Side-chain substitutions in a minibinder against a YqgF/RNase H-like protein

The target was a YqgF/RNase H-like domain-containing protein from Phascolarctobacterium: MSNYLGVDPGRSKTGLALVAADGKILSLHIAMTDNLAAELRQFVGSAKLQGIIMGNGTNNKAIGAVLRELYPDLVPELVGEAYSTEEARSLYWQENPPKGWRKLVPLGLLVPPEPLDAYAAVVQVRRWLKKHEEMD

The starting design was a 90-residue minibinder: HKNIYIILKKMEKILEEALKELDEDIKEAYKKLEKAYKKIKDNNDNDDDDEYDDLYEEYMKLYYQYIQDLQFYYMFKYVLRIIRRLIRRL

The two are predicted to dock like this:
Amino acid sequence: MSNYLGVDPGRSKTGLALVAADGKILSLHIAMTDNLAAELRQFVGSAKLQGIIMGNGTNNKAIGAVLRELYPDLVPELVGEAYSTEEARSLYWQENPPKGWRKLVPLGLLVPPEPLDAYAAVVQVRRWLKKHEEMD
Amino acid sequence: HKNIYIILKKMEKILEEALKELDEDIKEAYKKLEKAYKKIKDNNDNDDDDEYDDLYEEYMKLYYQYIQDLQFYYMFKYVLRIIRRLIRRL
């Protein structure tokens, strides 16, 4: 019902996340930025969006223009990106606990075997939700 | 109560299993790296600089994953060698 689209902007790749109002991860995708409009349509599908949360990093204005074209009723809310890579890394391991030999290594030394762009988008939505929890 | 021999044999078994898993992961990481390199090689014939940058970025991410797996492989192998020497002294 109350779904949020998280967007982690980038020049070549854009992280996408659908996140419920309680912070639950519903789906994740990494889109090619130059094909973002088509990949967004496919990723969001028929899900109803209550808001769009976007990092204020590189290329955010160009990506914002794509979002405005597709979702004119939703103005993206910008969120700061401080420490978002570290939080995305931590979130990846929470969602994908290490298996096998990786369990023998401290998590700080492991590089996740998958790109983190979509998890960065989750972090940004969750930061926004926590900030606005106090307003309601 | 703990016999140090029993502890060392358990560590030996754990490391042996980890090395088997790492060997398979390294093989898979190398395959992914070869495929990414081939995409770069094929793109050089097209002179598409923007696609080259994207392909290079992906190649470098896979390269660092491959190198990380290799580094842990050699570290576990070194530790296993030490453990086996300790077992022989008992």
């Amino acid at each position: 019902m109350s779904n949020y689209l998280g967007v982690d902007p980038g020049r070549s790749k854009t992280g996408l996340a659908l996140v419920a109002a309680d912070g639950k991860i519903l789906s994740l995708h990494i889109a090619m930025t130059d094909n973002l409009a088509a990949e967004l349509r496919q990723f969001v599908g028929s899900a109803k969006l209550q808001g769009i949360i976007m990092g204020n990093g590189t290329n955010n204005k160009a990506i914002g223009a794509v979002l405005r074209e597709l979702y004119p009723d939703l103005v993206p809310e910008l969120v700061g990106e401080a420490y978002s890579t570290e939080e995305a890394r931590s979130l990846y391991w929470q969602e994908n606990p290490p298996k096998g030999w990786r369990k023998l290594v401290p998590l700080g030394l492991l590089v996740p075997p998958e790109p983190l762009d979509a998890y960065a988008a989750v972090v940004q939505v969750r930061r926004w939700l926590k900030k606005h929890e106090e307003m309601d | 109560h703990k016999n140090i021999y029993i502890i060392l044999k358990k560590m030996e078994k754990i490391l042996e299993e980890a090395l088997k898993e790492l060997d398979e992961d390294i093989k898979e990481a190398y395959k992914k790296l070869e495929k990414a390199y081939k995409k770069i090689k094929d793109n050089n014939d097209n002179d598409d600089d923007d696609e080259y940058d994207d392909l290079y970025e992906e190649y470098m991410k896979l390269y660092y994953q491959y190198i990380q797996d290799l580094q842990f492989y050699y570290m576990f192998k070194y530790v296993l060698r030490i453990i086996r020497r300790l077992i022989r002294r008992l």

Let us look first at the site. The target offered a short helical stretch carrying Trp101, Arg102 and Leu104, then a largely hydrophobic run from Val105 to Pro113, and a separate polar loop around Ser12. The binder's first helix lay against the Trp101 region, while its second reached from there past the hydrophobic run to Ser12.

All structures and effects on binding were computed, and none was measured. Each design was compared with the template, meaning the best design so far.

1. The first design carried D23K, a charge reversal on the binder's first helix, where Asp23 had no lasting contact with the target. Computed binding stayed about the same, and the starting design remained the template. The lysine found no steady partner either, which probably explains why its charge mattered so little.

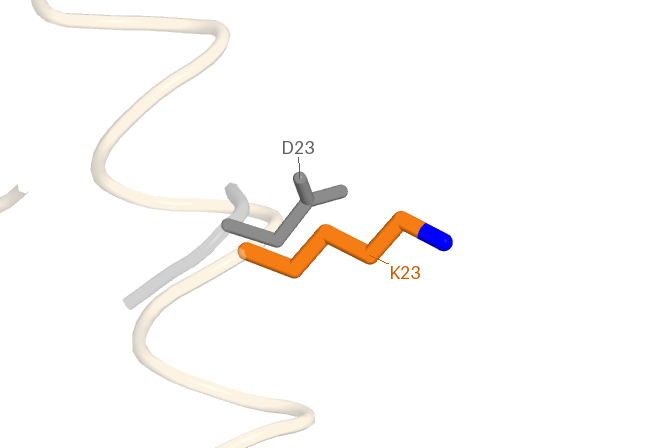
The D23K substitution, with the old side chain in gray and the new in orange; target residues, blue in other close-ups, were too distant to be drawn. These views use one predicted model apiece and draw its polar contacts as dashes; the discussion ignores those that don't recur across predictions.

2. Next came A18K/E21R/D54W. On the binder's first helix, Ala18 had rested against target Trp101, while Glu21 touched target Gly100 and hydrogen-bonded to the Trp101 backbone. On the second, Asp54 had bonded to target Ser12. This design was predicted to bind far more weakly and was dropped. It could not be placed reliably on the target. A long lysine may have crowded the tryptophan, but any of the substitutions could have been responsible.

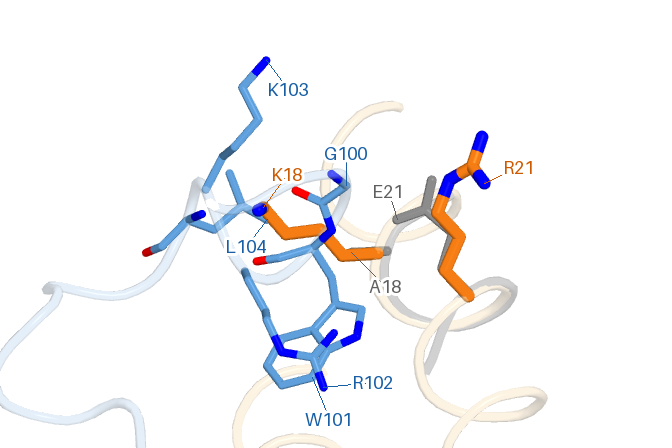
E21R and A18K, laid onto the template's pose, beside target residues Gly100 to Leu104.

3. D69Y replaced an aspartate on the binder's second helix that had only grazed target Trp101 and Arg102. Computed binding went up, and this design became the template. The tyrosine lay against Trp101 and hydrogen-bonded to Arg102, suggesting that a ring tipped with a hydroxyl suited both neighbours. Elsewhere, binder Asp50 and Asp54 picked up target Arg11, the latter through a salt bridge, while contacts with target Gly100, Ser12 and Pro113 were lost.

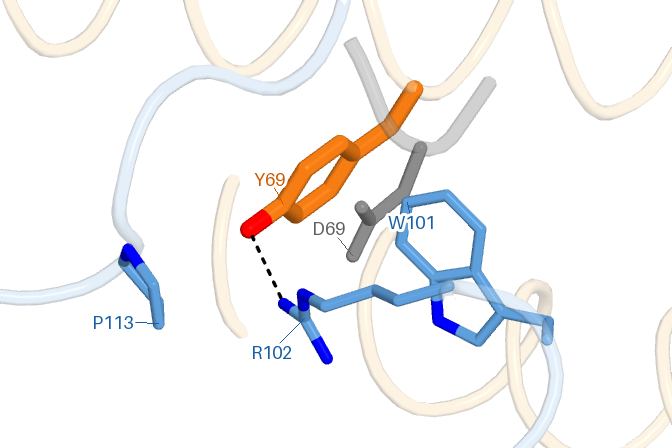
D69Y with target Trp101, Arg102 and Pro113.

4. Now consider I14L/E21S/F76L. Binder Ile14 had touched target Leu104, binder Glu21 had bonded to the target's Trp101 backbone, and binder Phe76 had covered target Trp101, Leu104 and Val105. The modelled interaction got much weaker, so the template stood. No trustworthy bound arrangement emerged. Shortening or reshaping several side chains around one patch may have loosened it, though their effects could not be separated.

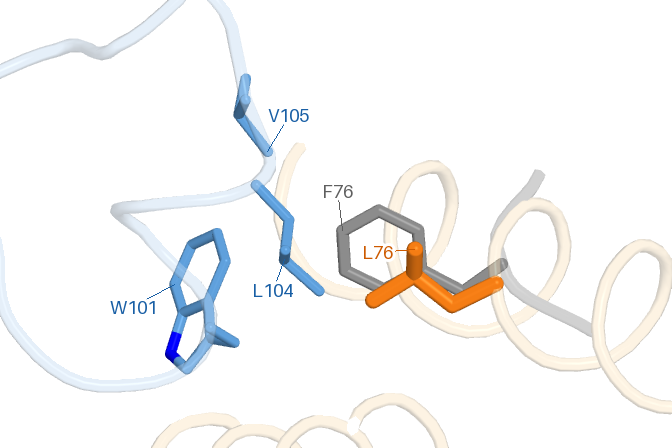
F76L with target Trp101, Leu104 and Val105.

5. E21Q/D25I/D50E altered three acidic binder residues. Glu21 had held the backbone of target Trp101, Asp25 had made a hydrogen bond to that tryptophan and a salt bridge to target Arg102, and Asp50 had leaned on target Arg11. The combination was expected to hurt and was set aside. Binder Gln21 kept the backbone bond, but Ile25 offered Trp101 only nonpolar contact, and Glu50 had no steady partner. Losing the polar interactions at position 25 was one plausible cost.

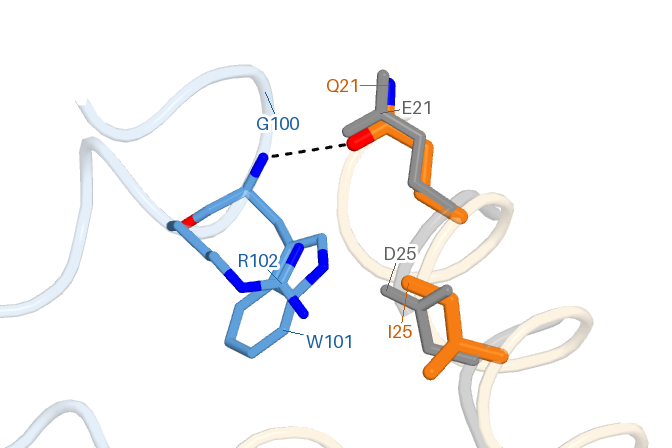
E21Q and D25I with target Gly100, Trp101 and Arg102.

6. In A18T/L22V/Y69F, all three original binder residues had lain against target Trp101, and Tyr69 had also bonded to target Arg102. Computed binding fell steeply, and the template was retained. The binder's placement was too uncertain to read contacts from. Phenylalanine lacks tyrosine's hydroxyl, and beta-branched threonine and valine tend to suit helices less well, so several causes were possible.

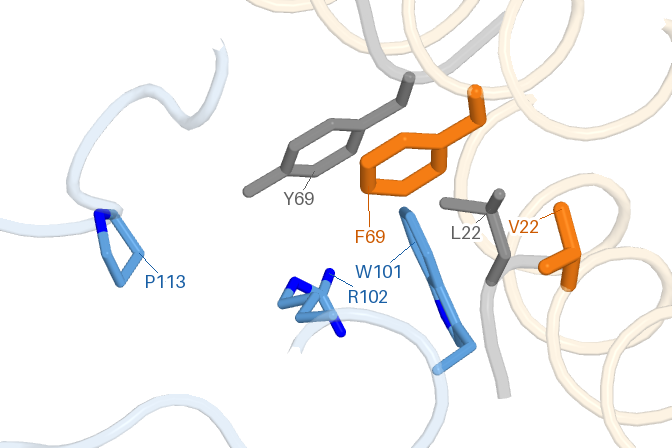
Y69F and L22V with target Trp101, Arg102 and Pro113.

7. K61R exchanged one positive side chain for another on the binder's second helix, where Lys61 had no steady partner on the target. Predicted binding was essentially unchanged, and the template stayed as it was. The arginine did bond to the backbone of target Pro113 and touch Pro115, but binder Asp50 let go of target Arg11. The gain and loss may have cancelled.

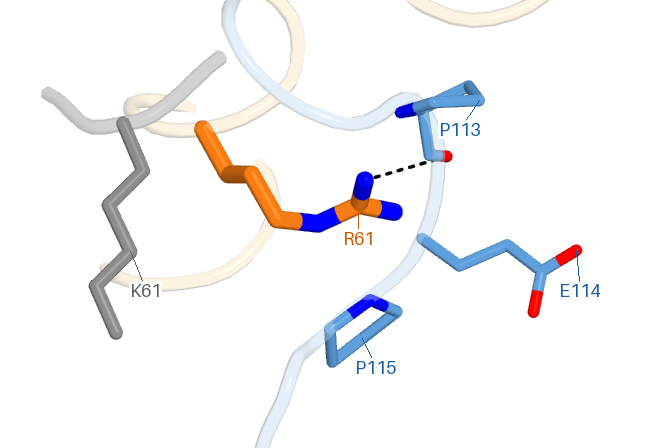
K61R with target Pro113, Glu114 and Pro115.

8. K61R/Q65L/F72N combined that substitution with two more along the same helix. Binder Gln65 had only brushed target Pro112 and Pro113, whereas binder Phe72 had sat against target Trp101 and Val105. The design was predicted to bind more tightly, and all three substitutions entered the template. Arg61 made the same contacts as before, Leu65 settled against target Val111 and Pro113, and Asn72 still touched Trp101. Since K61R alone had been neutral, the gain probably required at least one of the others. Leucine seemed a natural match for a valine and proline surface, but it was not tested alone.

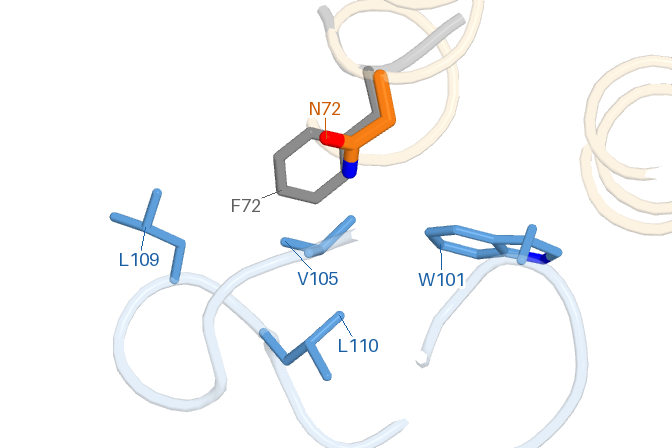
F72N with target Trp101, Val105, Leu109 and Leu110.

9. D53E/Q68N/F76L also lay on the second helix. Binder Asp53 had scarcely reached target Arg11. Binder Gln68 had bonded to the target's Leu109 backbone and touched its Val111, and binder Phe76 had covered target Trp101, Leu104 and Val105. The modelled interaction got stronger, making this the new template. The longer Glu53 formed a salt bridge with Arg11, and the shorter Asn68 bonded to the backbones of both Leu109 and Val111. Leu76 made only glancing contact, but binder Asn72 and Met75 now met Val105, and Asn72 also bonded to the Leu109 backbone. Better-matched polar groups may have outweighed the lost aromatic contact. Notice that F76L had also appeared in design 4, with different companions and the opposite outcome.

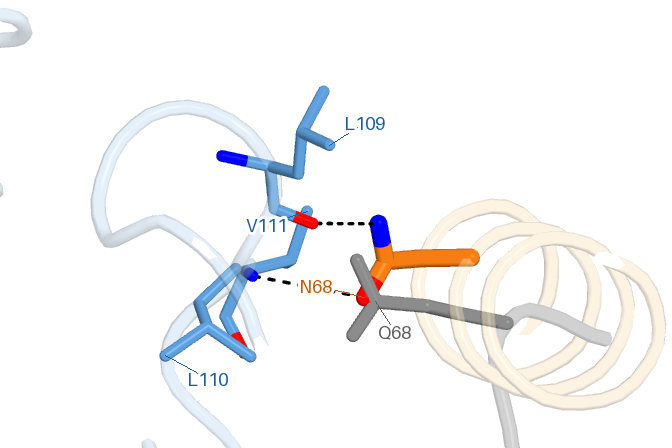
Q68N with target Leu109, Leu110 and Val111.

10. Then came D54Q/N68M/Y69Q. Binder Asp54 had formed a salt bridge with target Arg11 and hydrogen bonds with target Ser12. Binder Asn68 had held the target backbone at Leu109 and Val111, and binder Tyr69 had engaged target Trp101 and Arg102. These substitutions were predicted to diminish binding greatly and were not kept. Gln54 merely touched Arg11, while Met68 and Gln69 both rested on Val111. All three positions had lost their polar bonds, which likely contributed to the fall.

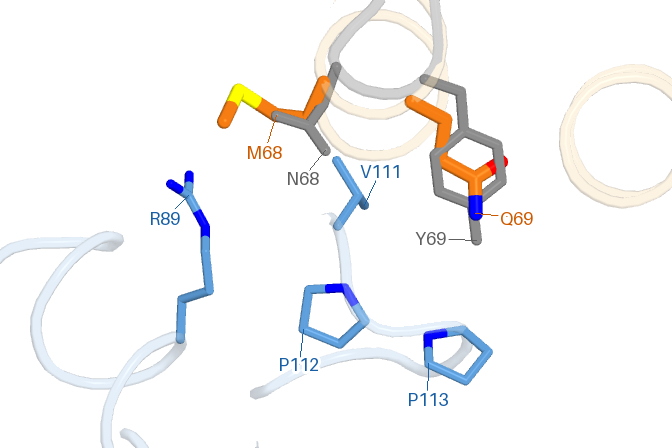
N68M and Y69Q with target Arg89, Val111, Pro112 and Pro113, the old binder laid onto the new pose.

11. D50Q/D54H/L76F removed two binder acids, Asp50 against target Arg11 and Asp54 against target Arg11 and Ser12. It also replaced binder Leu76, which had skimmed target Leu104 and Val105. Computed binding hardly moved, and the template was unchanged. Gln50 bonded to the Arg11 backbone, His54 touched target Ser12, Lys13 and Met32, and Phe76 regained its earlier contacts. Binder Glu57 also bonded to Ser12, but binder Asn72 lost its bond to target Leu109, and binder Met75 left Val105. Apparently one set of contacts had been traded for another of similar worth.

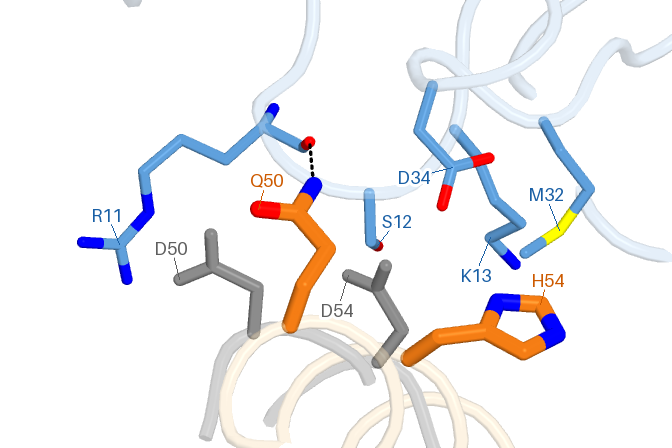
D54H and D50Q with target Arg11, Ser12, Lys13, Met32 and Asp34, the old binder laid onto the new pose.

12. R61L/L65Y/M75L faced the hydrophobic run. Binder Arg61 had engaged target Pro113 and Pro115, Leu65 had touched target Val111 and Pro113, and Met75 had touched target Val105 and Leu109. Computed binding went down, and the design was discarded. Both new leucines made only faint contact, while Tyr65 lay across target Val111, Pro113 and Glu114. Contacts shifted elsewhere too, with binder Asn72 again losing its backbone bond. The leucines' shorter reach or the tyrosine's bulk could have been the cause.

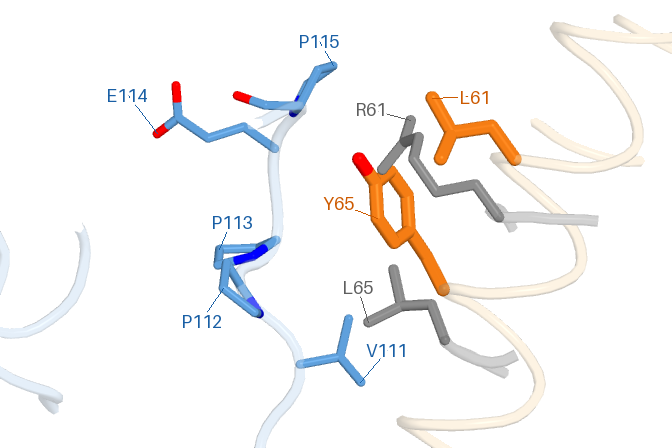
L65Y and R61L with target residues Val111 to Pro115.

13. L65Y was then tried alone, replacing the binder leucine that had sat on target Val111 and Pro113. The modelled interaction became far weaker, so leucine stayed. Yet the tyrosine touched target Val111, Pro112 and Pro113 and bonded to the backbones of Pro112 and Glu114, so the contacts did not explain the loss. Perhaps the larger ring disturbed how the helix sat. The milder drop in design 12 suggested that its cost depended on the surrounding residues.

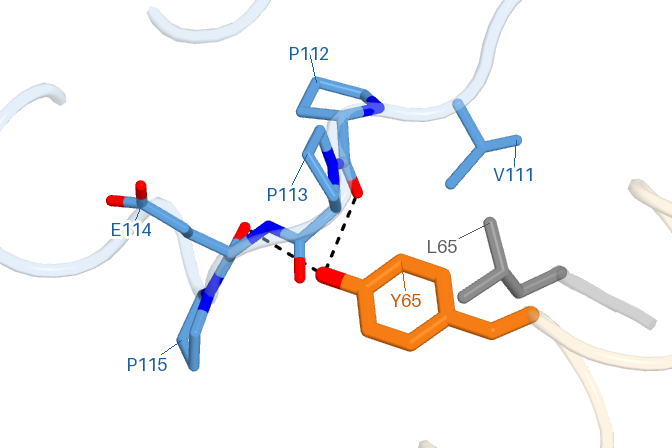
L65Y with target residues Val111 to Pro115.

14. Back on the binder's first helix, L15G/A18L/L22I changed Leu15, which had grazed target Leu104, together with Ala18 and Leu22, both against target Trp101. This was expected to hurt badly, and none of it was carried forward. No dependable complex was obtained. Glycine can destabilize a helix, and a leucine at position 18 may have left too little room for the tryptophan, but neither idea was tested separately.

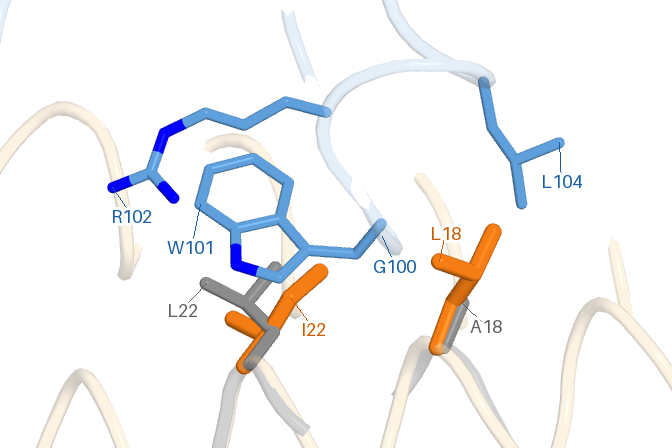
A18L and L22I, laid onto the template's pose, with target Gly100, Trp101, Arg102 and Leu104.

15. L22M/D25T/Y69F also surrounded target Trp101. Binder Leu22 and Tyr69 had pressed against it, binder Asp25 had hydrogen-bonded to it, and the tyrosine had also bonded to target Arg102. The design was predicted to bind much more weakly, leaving the template in place. Its position on the target was unresolved. As in design 6, the tyrosine hydroxyl was gone, but both designs also changed Leu22, so the hydroxyl could not be singled out.

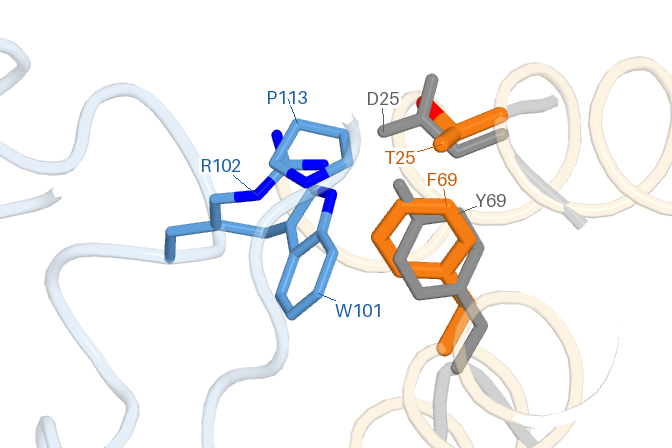
Y69F and D25T, laid onto the template's pose, with target Trp101, Arg102 and Pro113.

16. N68K replaced the binder asparagine that had bonded to the target backbone at Leu109 and Val111 and rested against Val111. The substitution was predicted to diminish binding and was not adopted. Lysine still touched Val111, as binder Tyr64 now did, but the backbone bonds were gone. A short amide can both donate and accept hydrogen bonds, which probably suited this backbone better than a long, charged side chain that can only donate.

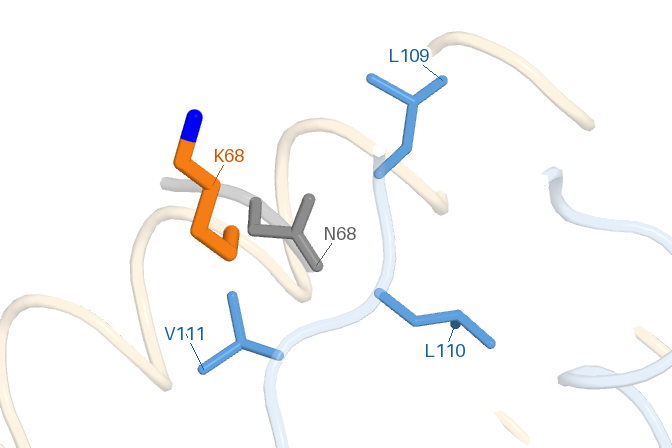
N68K with target Leu109, Leu110 and Val111.

The best design overall was design 9, which carried D53E/K61R/Q65L/Q68N/D69Y/F72N/F76L and was predicted to bind far more tightly than the start, with a confidently modelled interface: HKNIYIILKKMEKILEEALKELDEDIKEAYKKLEKAYKKIKDNNDNDDDDEYEDLYEEYMRLYYLYINYLQNYYMLKYVLRIIRRLIRRL

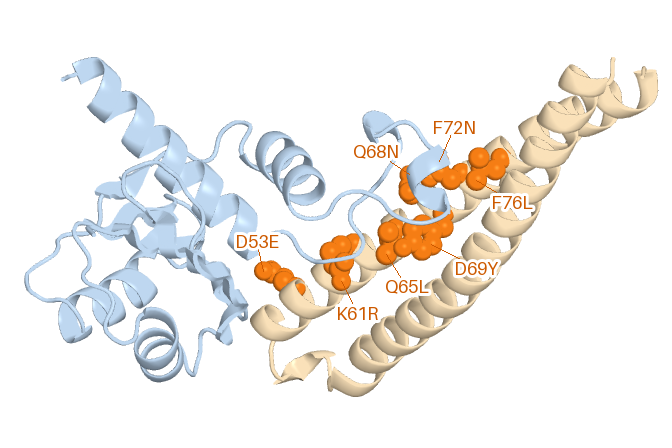
The whole final complex, with the target in pale blue, the binder in pale orange and side chains that differ from the start as orange spheres.

So what did this target want from a binder? Around target Trp101, the predictions favored a close-fitting set of binder residues: small Ala18, hydrophobic Leu22, hydrogen-bonding Glu21 and Asp25, and Tyr69, which also reached target Arg102. That tyrosine was the only substitution predicted to boost binding on its own. Nearby, binder Ile14 covered target Leu104.

Along the target's hydrophobic run, they favored short amides at binder positions 68 and 72 to bond with the backbone, flanked by nonpolar Leu65 and Met75. At target Arg11 and Ser12, the best design used acidic Asp50, Glu53 and Asp54, although a design with other polar residues at 50 and 54 did about as well. Binder position 61 accepted lysine or arginine, and position 76 accepted leucine or phenylalanine in suitable company.

The predictions argued most directly against tyrosine at binder position 65 and lysine at 68. They also disfavored every combination that enlarged Ala18 or replaced Glu21, Leu22, Asp25 or Tyr69. Added contacts were not enough in themselves: the favored designs kept the fit around the tryptophan and the hydrogen bonds to the neighbouring target backbone.